Researcher: A helical tyrosine sits at the centre of this site on the Toprim domain of recombination protein RecR from Flavobacterium johnsoniae. The binder is an antibody Fv, numbered sequentially along each chain.

Target: QTICVVEDIRDVMAIENTGQYKGIYHVLGGKISPIEGVGPSQLNISSLVEKVKSGKVVEIIFALSSTMEGDTTNFYIYKQIAESEIIISTIARGIS

Starting design: VH: EVQLVQSGAEVKKPGSSVKVSCKASGYTFTSGLMSWVRQAPGQGLEWMGVFNPKSGNTNYAQKFQGRVTITADESTSTAYMELSSLRSEDTAVYYCARRLKGSFWVLAYWGQGTLVTVSS VL: NFMLTQPHSVSESPGKTVTISCTRSSGNIGTGYVQWYQQRPGSAPTTVIYEDSKRPSGVPDRFSGSIDSSSNSASLTISGLKTEDEADYYCQSYDLRNNAYVFGGGTKLTVL

Here is the predicted structure of the unmutated complex.
Amino acid sequence: QTICVVEDIRDVMAIENTGQYKGIYHVLGGKISPIEGVGPSQLNISSLVEKVKSGKVVEIIFALSSTMEGDTTNFYIYKQIAESEIIISTIARGIS
Amino acid sequence: EVQLVQSGAEVKKPGSSVKVSCKASGYTFTSGLMSWVRQAPGQGLEWMGVFNPKSGNTNYAQKFQGRVTITADESTSTAYMELSSLRSEDTAVYYCARRLKGSFWVLAYWGQGTLVTVSS
Amino acid sequence: NFMLTQPHSVSESPGKTVTISCTRSSGNIGTGYVQWYQQRPGSAPTTVIYEDSKRPSGVPDRFSGSIDSSSNSASLTISGLKTEDEADYYCQSYDLRNNAYVFGGGTKLTVL
């Protein structure tokens, strides 16, 4: 199972419209943002980590925005799953 | 045990190309990224690019974009780096390096290096 | 994207402690892991610190790594210096946006 990780449902629509990806999505519901008071617990991160730990996920693709908040979110998740025996890749997305 | 064994030293003329090989053993070739890094005599390490054996994607450092091609032959577990339009400043030791599975941040395994000398 | 800046050289006496700095030019040092490599003349680099502060098996605990967010930097600290520690040291971080490895310029450590 391959999972593409995105910030919100609009990202799903954008990626689907390109035809680039045929797998399933995990929608975080936002990004980590200290300025807006959004921490990791307010996002769908723990459910993603649980999916990875279940052993059903063989690949994760991060498709987060190319912003500081996107980088922070990406790195936080990376650390939670870095010891897993899965293939991880990143698609740079310039979503503004 | 992970091992990366590179092809031997080469002497090239300016304007030509070189293709360095890196044969991997001791792991599943498609399980992680492989990078190429070079080091000119007396200088620091310079990352050239990376190849993702799983997806087939490459990403080259901007300095080498247009001159470097990284490929692989999965059936022989061998990666290749080709650098074209060689100049004297391309004289360097070229390394293949592989990241640690499960800890993607580090280049954990390095080939022995291949000296490429570019001279007239 | 970002650069990692190291001092060109440092020196210190056997038995003493040295710290080698690695400063990130843009973005936050804390949004990437930092690795440290040791390279002796004629040899390939070897890892002495990864993921900011972890030591591979076989690396003595006198090697340590740390992150300082306020100066946007990482540090390699070598205590109880031995003459065998004389080598070049490189920091490296991973660029998540480009799946790329970024190296510092390297630091020559001389043990007097």

Modeller: Every structure, and every gain, loss or tie, is a computational estimate rather than a measurement. That tyrosine is target Y78. Binder residues are marked heavy or light, and all others belong to the target. The reference is the best design so far.

Researcher: What does heavy F104E + light L96H do to binding?

Modeller: Decline, predicted to be large. In the reference, heavy F104 rests against Y78 and I88, and light L96 against F75 and Y78. The variant has no reliable pose. Polar replacements probably suit this hydrophobic patch poorly, though neither mutation can be blamed alone.

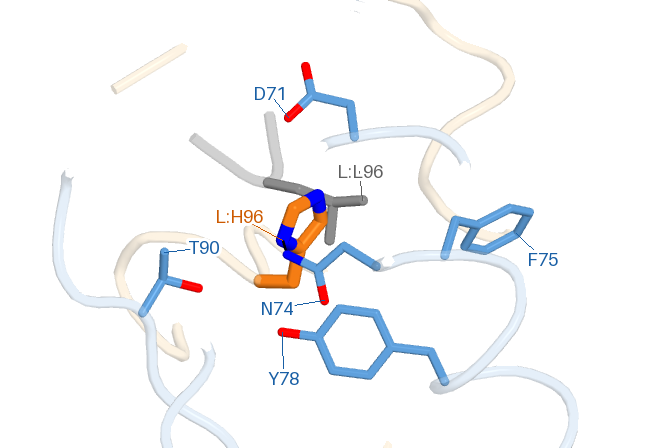
Light L96H beside target F75 and Y78, with the old side chain gray, the new one orange and target residues blue. Only one of the repeated predictions is pictured each time, with dashes for its possible hydrogen bonds; the text follows the consensus of the predictions, so the two can differ.

Researcher: Does light Y33F weaken or strengthen the association?

Modeller: It weakens it, by prediction. Light Y33 lies against F75 and K79. Phenylalanine removes only the hydroxyl, so that group seems useful, but the contacts do not show why.

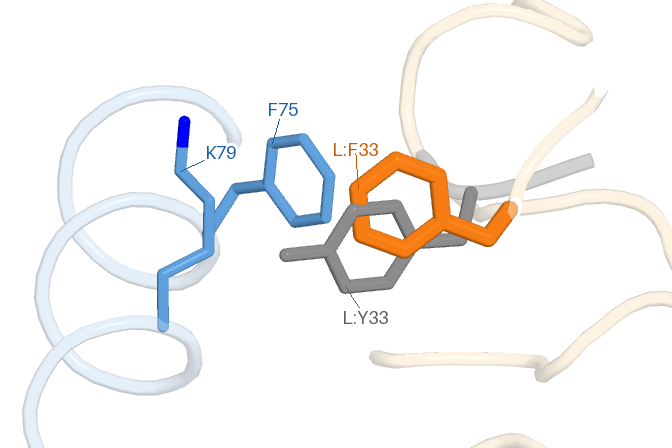
Light Y33F with target F75 and K79.

Researcher: If built, would heavy K54I beat the reference?

Modeller: Probably not; it is expected to fall short. Heavy K54, in CDR-H2, makes no lasting target contact, and the variant's placement is uncertain, leaving the loss unexplained.

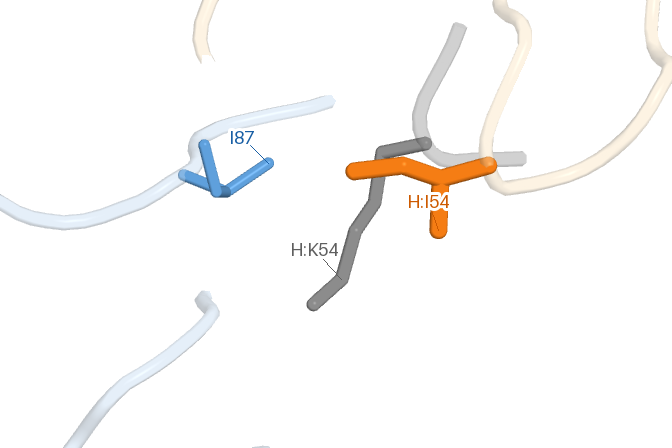
Heavy K54I laid onto the reference pose near target I87.

Researcher: Is light Y33I worse at binding than the reference?

Modeller: Yes, it is predicted to be worse. No dependable pose emerges. With both isoleucine and phenylalanine falling short, hydrophobicity alone appears insufficient beside F75 and K79.

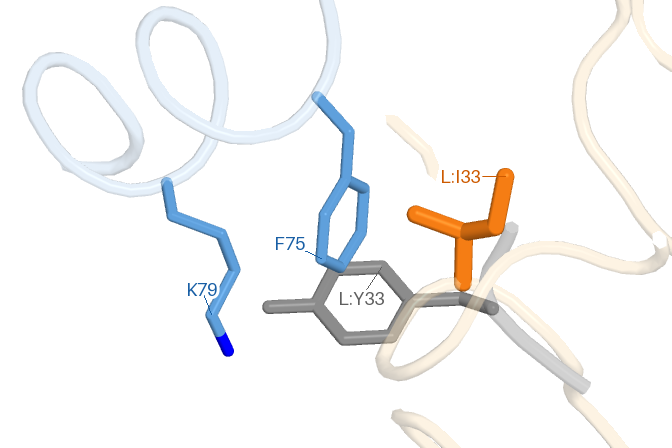
Light Y33I with target F75 and K79.

Researcher: How would you sum up light R97E?

Modeller: A steep predicted decline. Light R97 forms a salt bridge with D71 and a hydrogen bond to the S66 backbone. The variant cannot be placed confidently, but glutamate would plausibly repel D71.

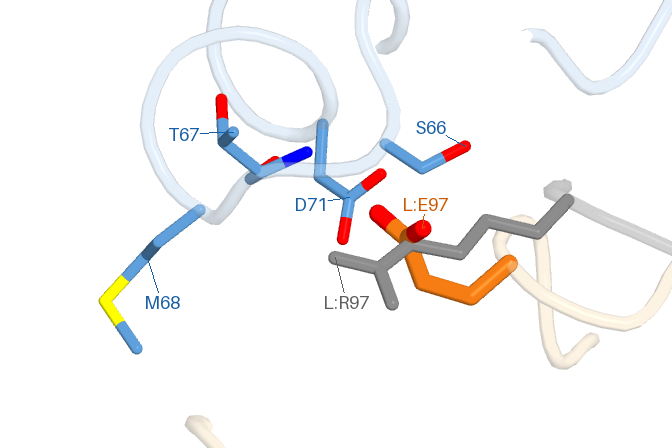
Light R97E laid onto the reference pose near target S66 and D71.

Researcher: Does heavy G102R tighten or loosen binding?

Modeller: It loosens it in the model. Heavy G102 only grazes A82 and E83, and the arginine's position is unresolved. Despite the acidic residues nearby, this CDR-H3 position may need glycine's size or flexibility.

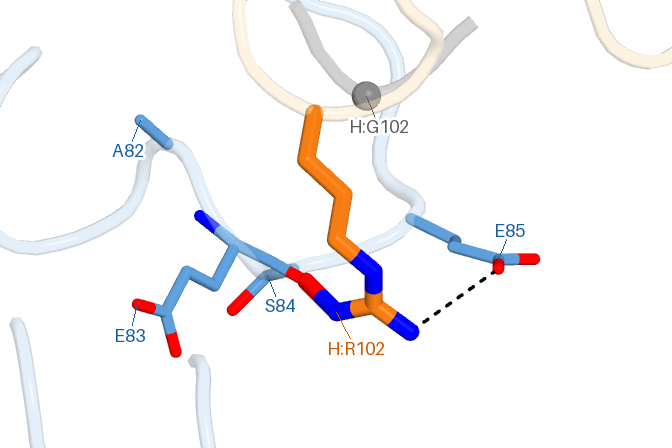
Heavy G102R with target A82, E83, S84 and E85.

Researcher: Would heavy W105F outperform the reference?

Modeller: Probably not; they are predicted to be about even. Phenylalanine covers F75 and Y78 as tryptophan does, so a smaller ring seems adequate. Elsewhere, light R97 loses its hydrogen bond to S66. The reference keeps tryptophan.

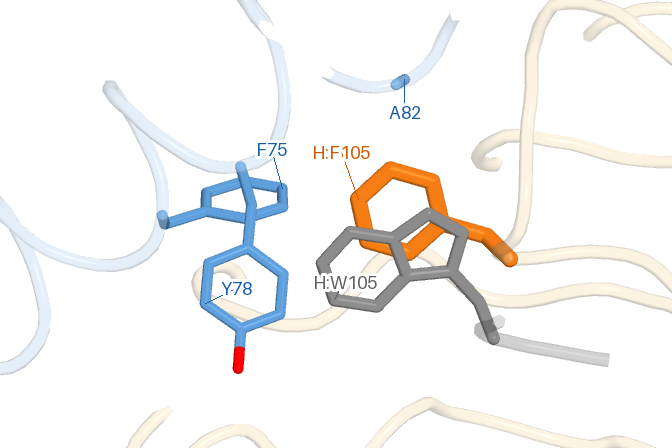
Heavy W105F with target F75, Y78 and A82.

Researcher: Is light G32A + Y33F worse than the reference?

Modeller: Yes, its computed binding is far worse, with no trustworthy pose. Light G32 brushes F75, next to the tyrosine. The drop exceeds that of light Y33F alone, suggesting that the added methyl crowds the site or strains CDR-L1.

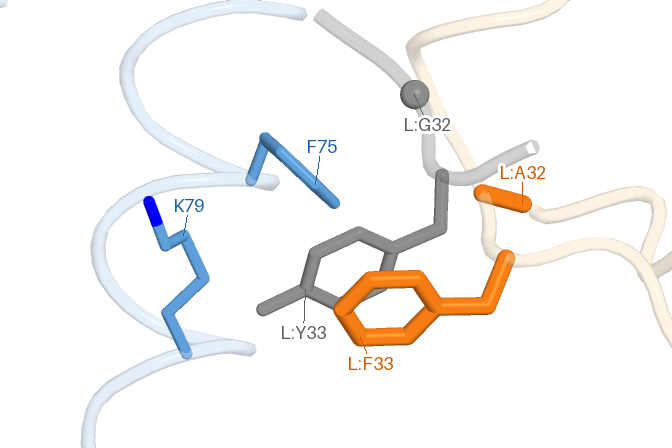
Light G32A + Y33F with target F75 and K79.

Researcher: What is the verdict on heavy F104Y?

Modeller: Improvement, as modelled. The ring still meets Y78 and I88, and now there are hydrogen bonds to the backbone of I86 and I88. The hydroxyl probably satisfies exposed backbone groups along that strand. Although light R97 loses its bond to S66, this variant becomes the reference.

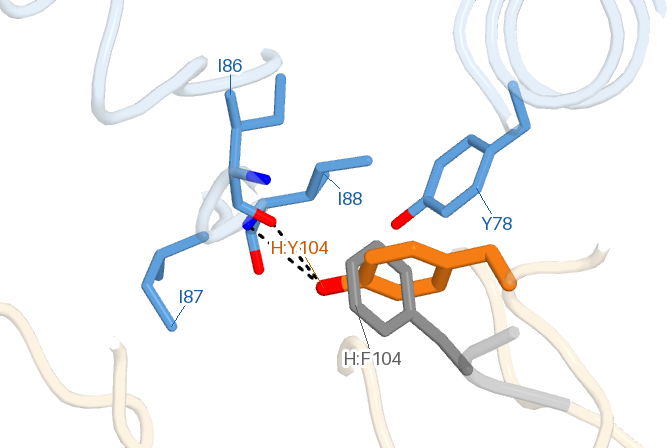
Heavy F104Y with target Y78, I86, I87 and I88.

Researcher: Does heavy R99T strengthen or weaken the association?

Modeller: It is predicted to weaken it greatly. Heavy R99 pairs with E85 and hydrogen-bonds to the backbone of A82 and S84. The variant has no settled pose; short, uncharged threonine presumably cannot hold that loop.

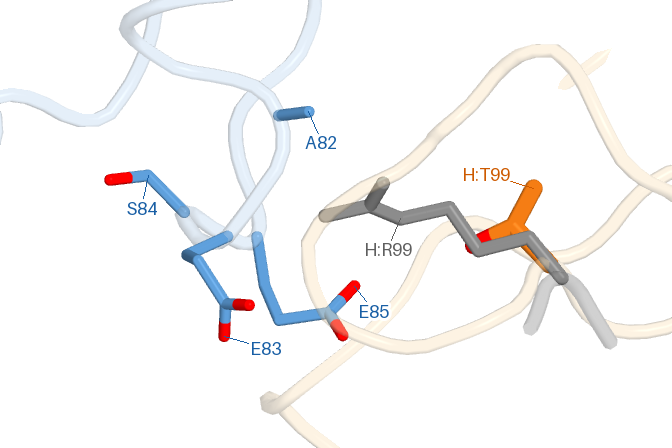
Heavy R99T laid onto the reference pose near target A82, S84 and E85.

Researcher: Assuming heavy F51I + R99P were made, would it beat the reference?

Modeller: Probably not; it is expected to fall far short. Heavy F51 has only a glancing contact with I87, and the new arrangement is uncertain. Losing the arginine again could be enough, but the two effects are not separated.

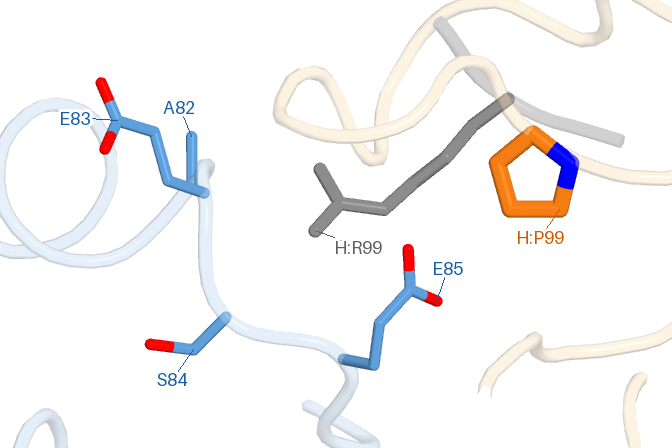
Heavy R99P with target A82, S84 and E85.

Researcher: Does light Y94L bind less well than the reference?

Modeller: No, it is predicted to bind better, and becomes the reference. Leucine keeps the contact with Y78. New hydrogen bonds link heavy N59 to the I88 backbone, light N99 to the S89 backbone, and the light L96 backbone to N74. The smaller side chain may let neighbouring loops settle closer.

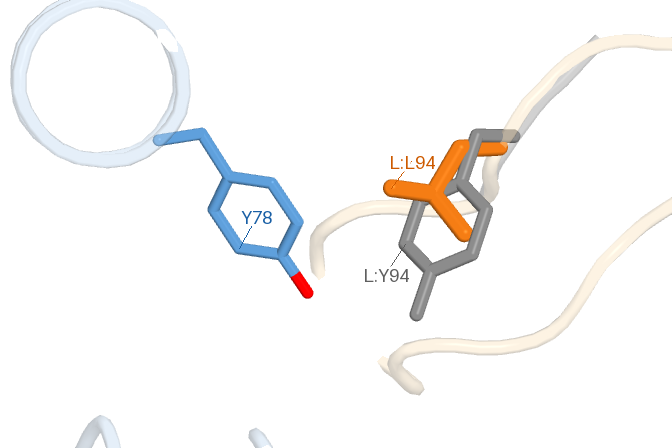
Light Y94L with target Y78.

Researcher: Briefly, what follows from heavy N57V + light L96V?

Modeller: A predicted improvement, and both mutations carry forward. Heavy V57 trades a hydrogen bond to E59 for packing against V58 and E59, while retaining I87. Light V96 keeps the leucine's contacts and also nestles against D71 and N74. Heavy Y104 gains packing with I86. Compact valines seem to fit, though either could supply the gain.

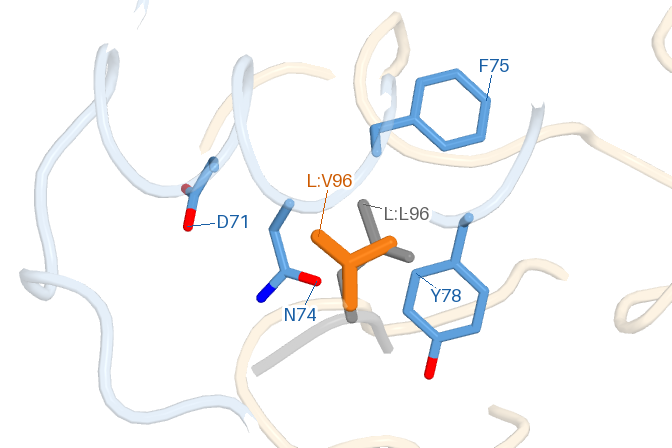
Light L96V with target D71, N74, F75 and Y78.

Researcher: Does light T31S + V96I weaken or strengthen binding?

Modeller: It weakens the modelled binding. Light T31 sits against D71, whereas serine only skims D71 and F75. Light I96 lacks valine's D71 contact and backbone bond to N74. Heavy W105 gains contact with Y78, but that apparently does not offset a looser hold on this end of the helix.

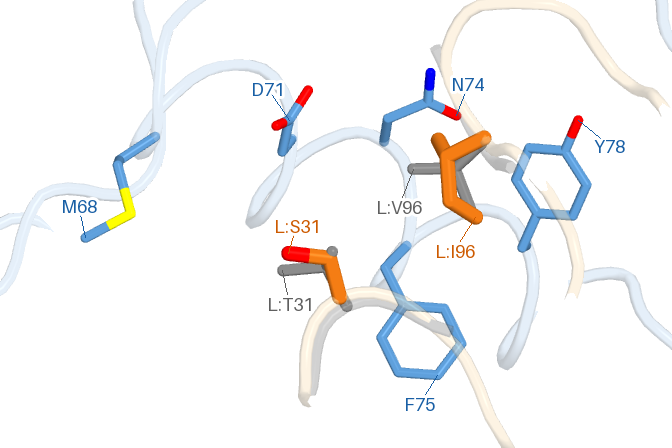
Light T31S + V96I with target D71, N74, F75 and Y78.

Researcher: Would light N28G + V96Q come out ahead of the reference?

Modeller: Probably not; predictions put it far behind. Glycine gives up most of light N28's contact with M68. Glutamine bonds to the F75 backbone but loses the D71 contact and N74 bond. Elsewhere, heavy Y104 loses packing with I86, heavy W105 picks up F75 and Y78, and light N99 shifts its backbone partner from S89 to I88. Either mutation could drive the loss.

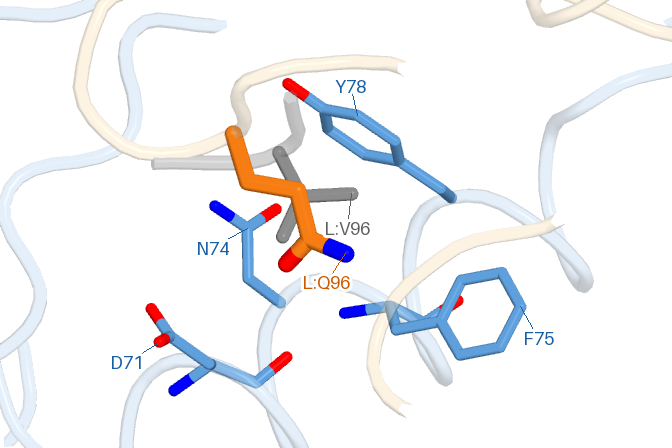
Light V96Q with target D71, N74, F75 and Y78.

Researcher: Is light L94V + N99M a poorer binder than the reference?

Modeller: Yes, by prediction. Light V94 no longer reaches Y78 steadily. Methionine adds contacts with F62, N74 and T90 but sacrifices light N99's hydrogen bonds to Y78 and the S89 backbone. Heavy Y104 rearranges its hydrogen bonds and leaves I81 and A82. The wider coverage seemingly fails to repay these combined losses.

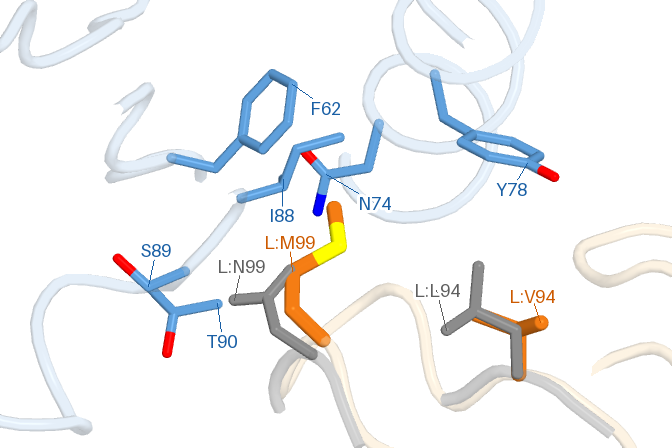
Light L94V + N99M with target F62, N74, Y78, I88, S89 and T90.

Researcher: Which design is best overall?

Modeller: The one carrying heavy N57V + F104Y and light Y94L + L96V. Its predicted binding is far better than the starting design's, with moderate confidence in the interface.

Final design: VH: EVQLVQSGAEVKKPGSSVKVSCKASGYTFTSGLMSWVRQAPGQGLEWMGVFNPKSGVTNYAQKFQGRVTITADESTSTAYMELSSLRSEDTAVYYCARRLKGSYWVLAYWGQGTLVTVSS VL: NFMLTQPHSVSESPGKTVTISCTRSSGNIGTGYVQWYQQRPGSAPTTVIYEDSKRPSGVPDRFSGSIDSSSNSASLTISGLKTEDEADYYCQSLDVRNNAYVFGGGTKLTVL

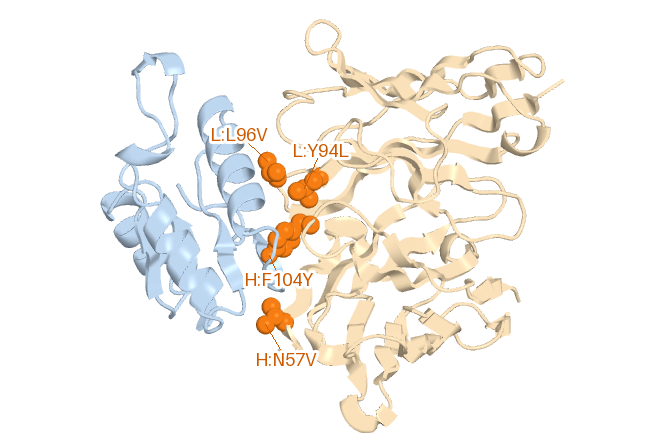
The whole final complex, with the target pale blue, the binder pale orange and side chains that differ from the start as orange spheres.

Researcher: What does this target want from a binder?

Modeller: The predictions favor snug hydrophobic packing around F75 and Y78, bordered by hydrogen bonds to the target's backbone. That means tyrosine at heavy 104, leucine at light 94 and tyrosine at light 33. Valines at heavy 57 and light 96 are favored as a pair, and heavy 105 appears to accept tryptophan or phenylalanine. Arginines at heavy 99 and light 97 meet the acidic E85 and D71.

The predictions disfavor replacing those arginines or heavy K54, and enlarging the glycines at heavy 102 and light 32. Less certainly, since the evidence comes from paired mutations, they argue against charge at heavy 104, polar side chains at light 96, and trimming light N28, T31 or L94.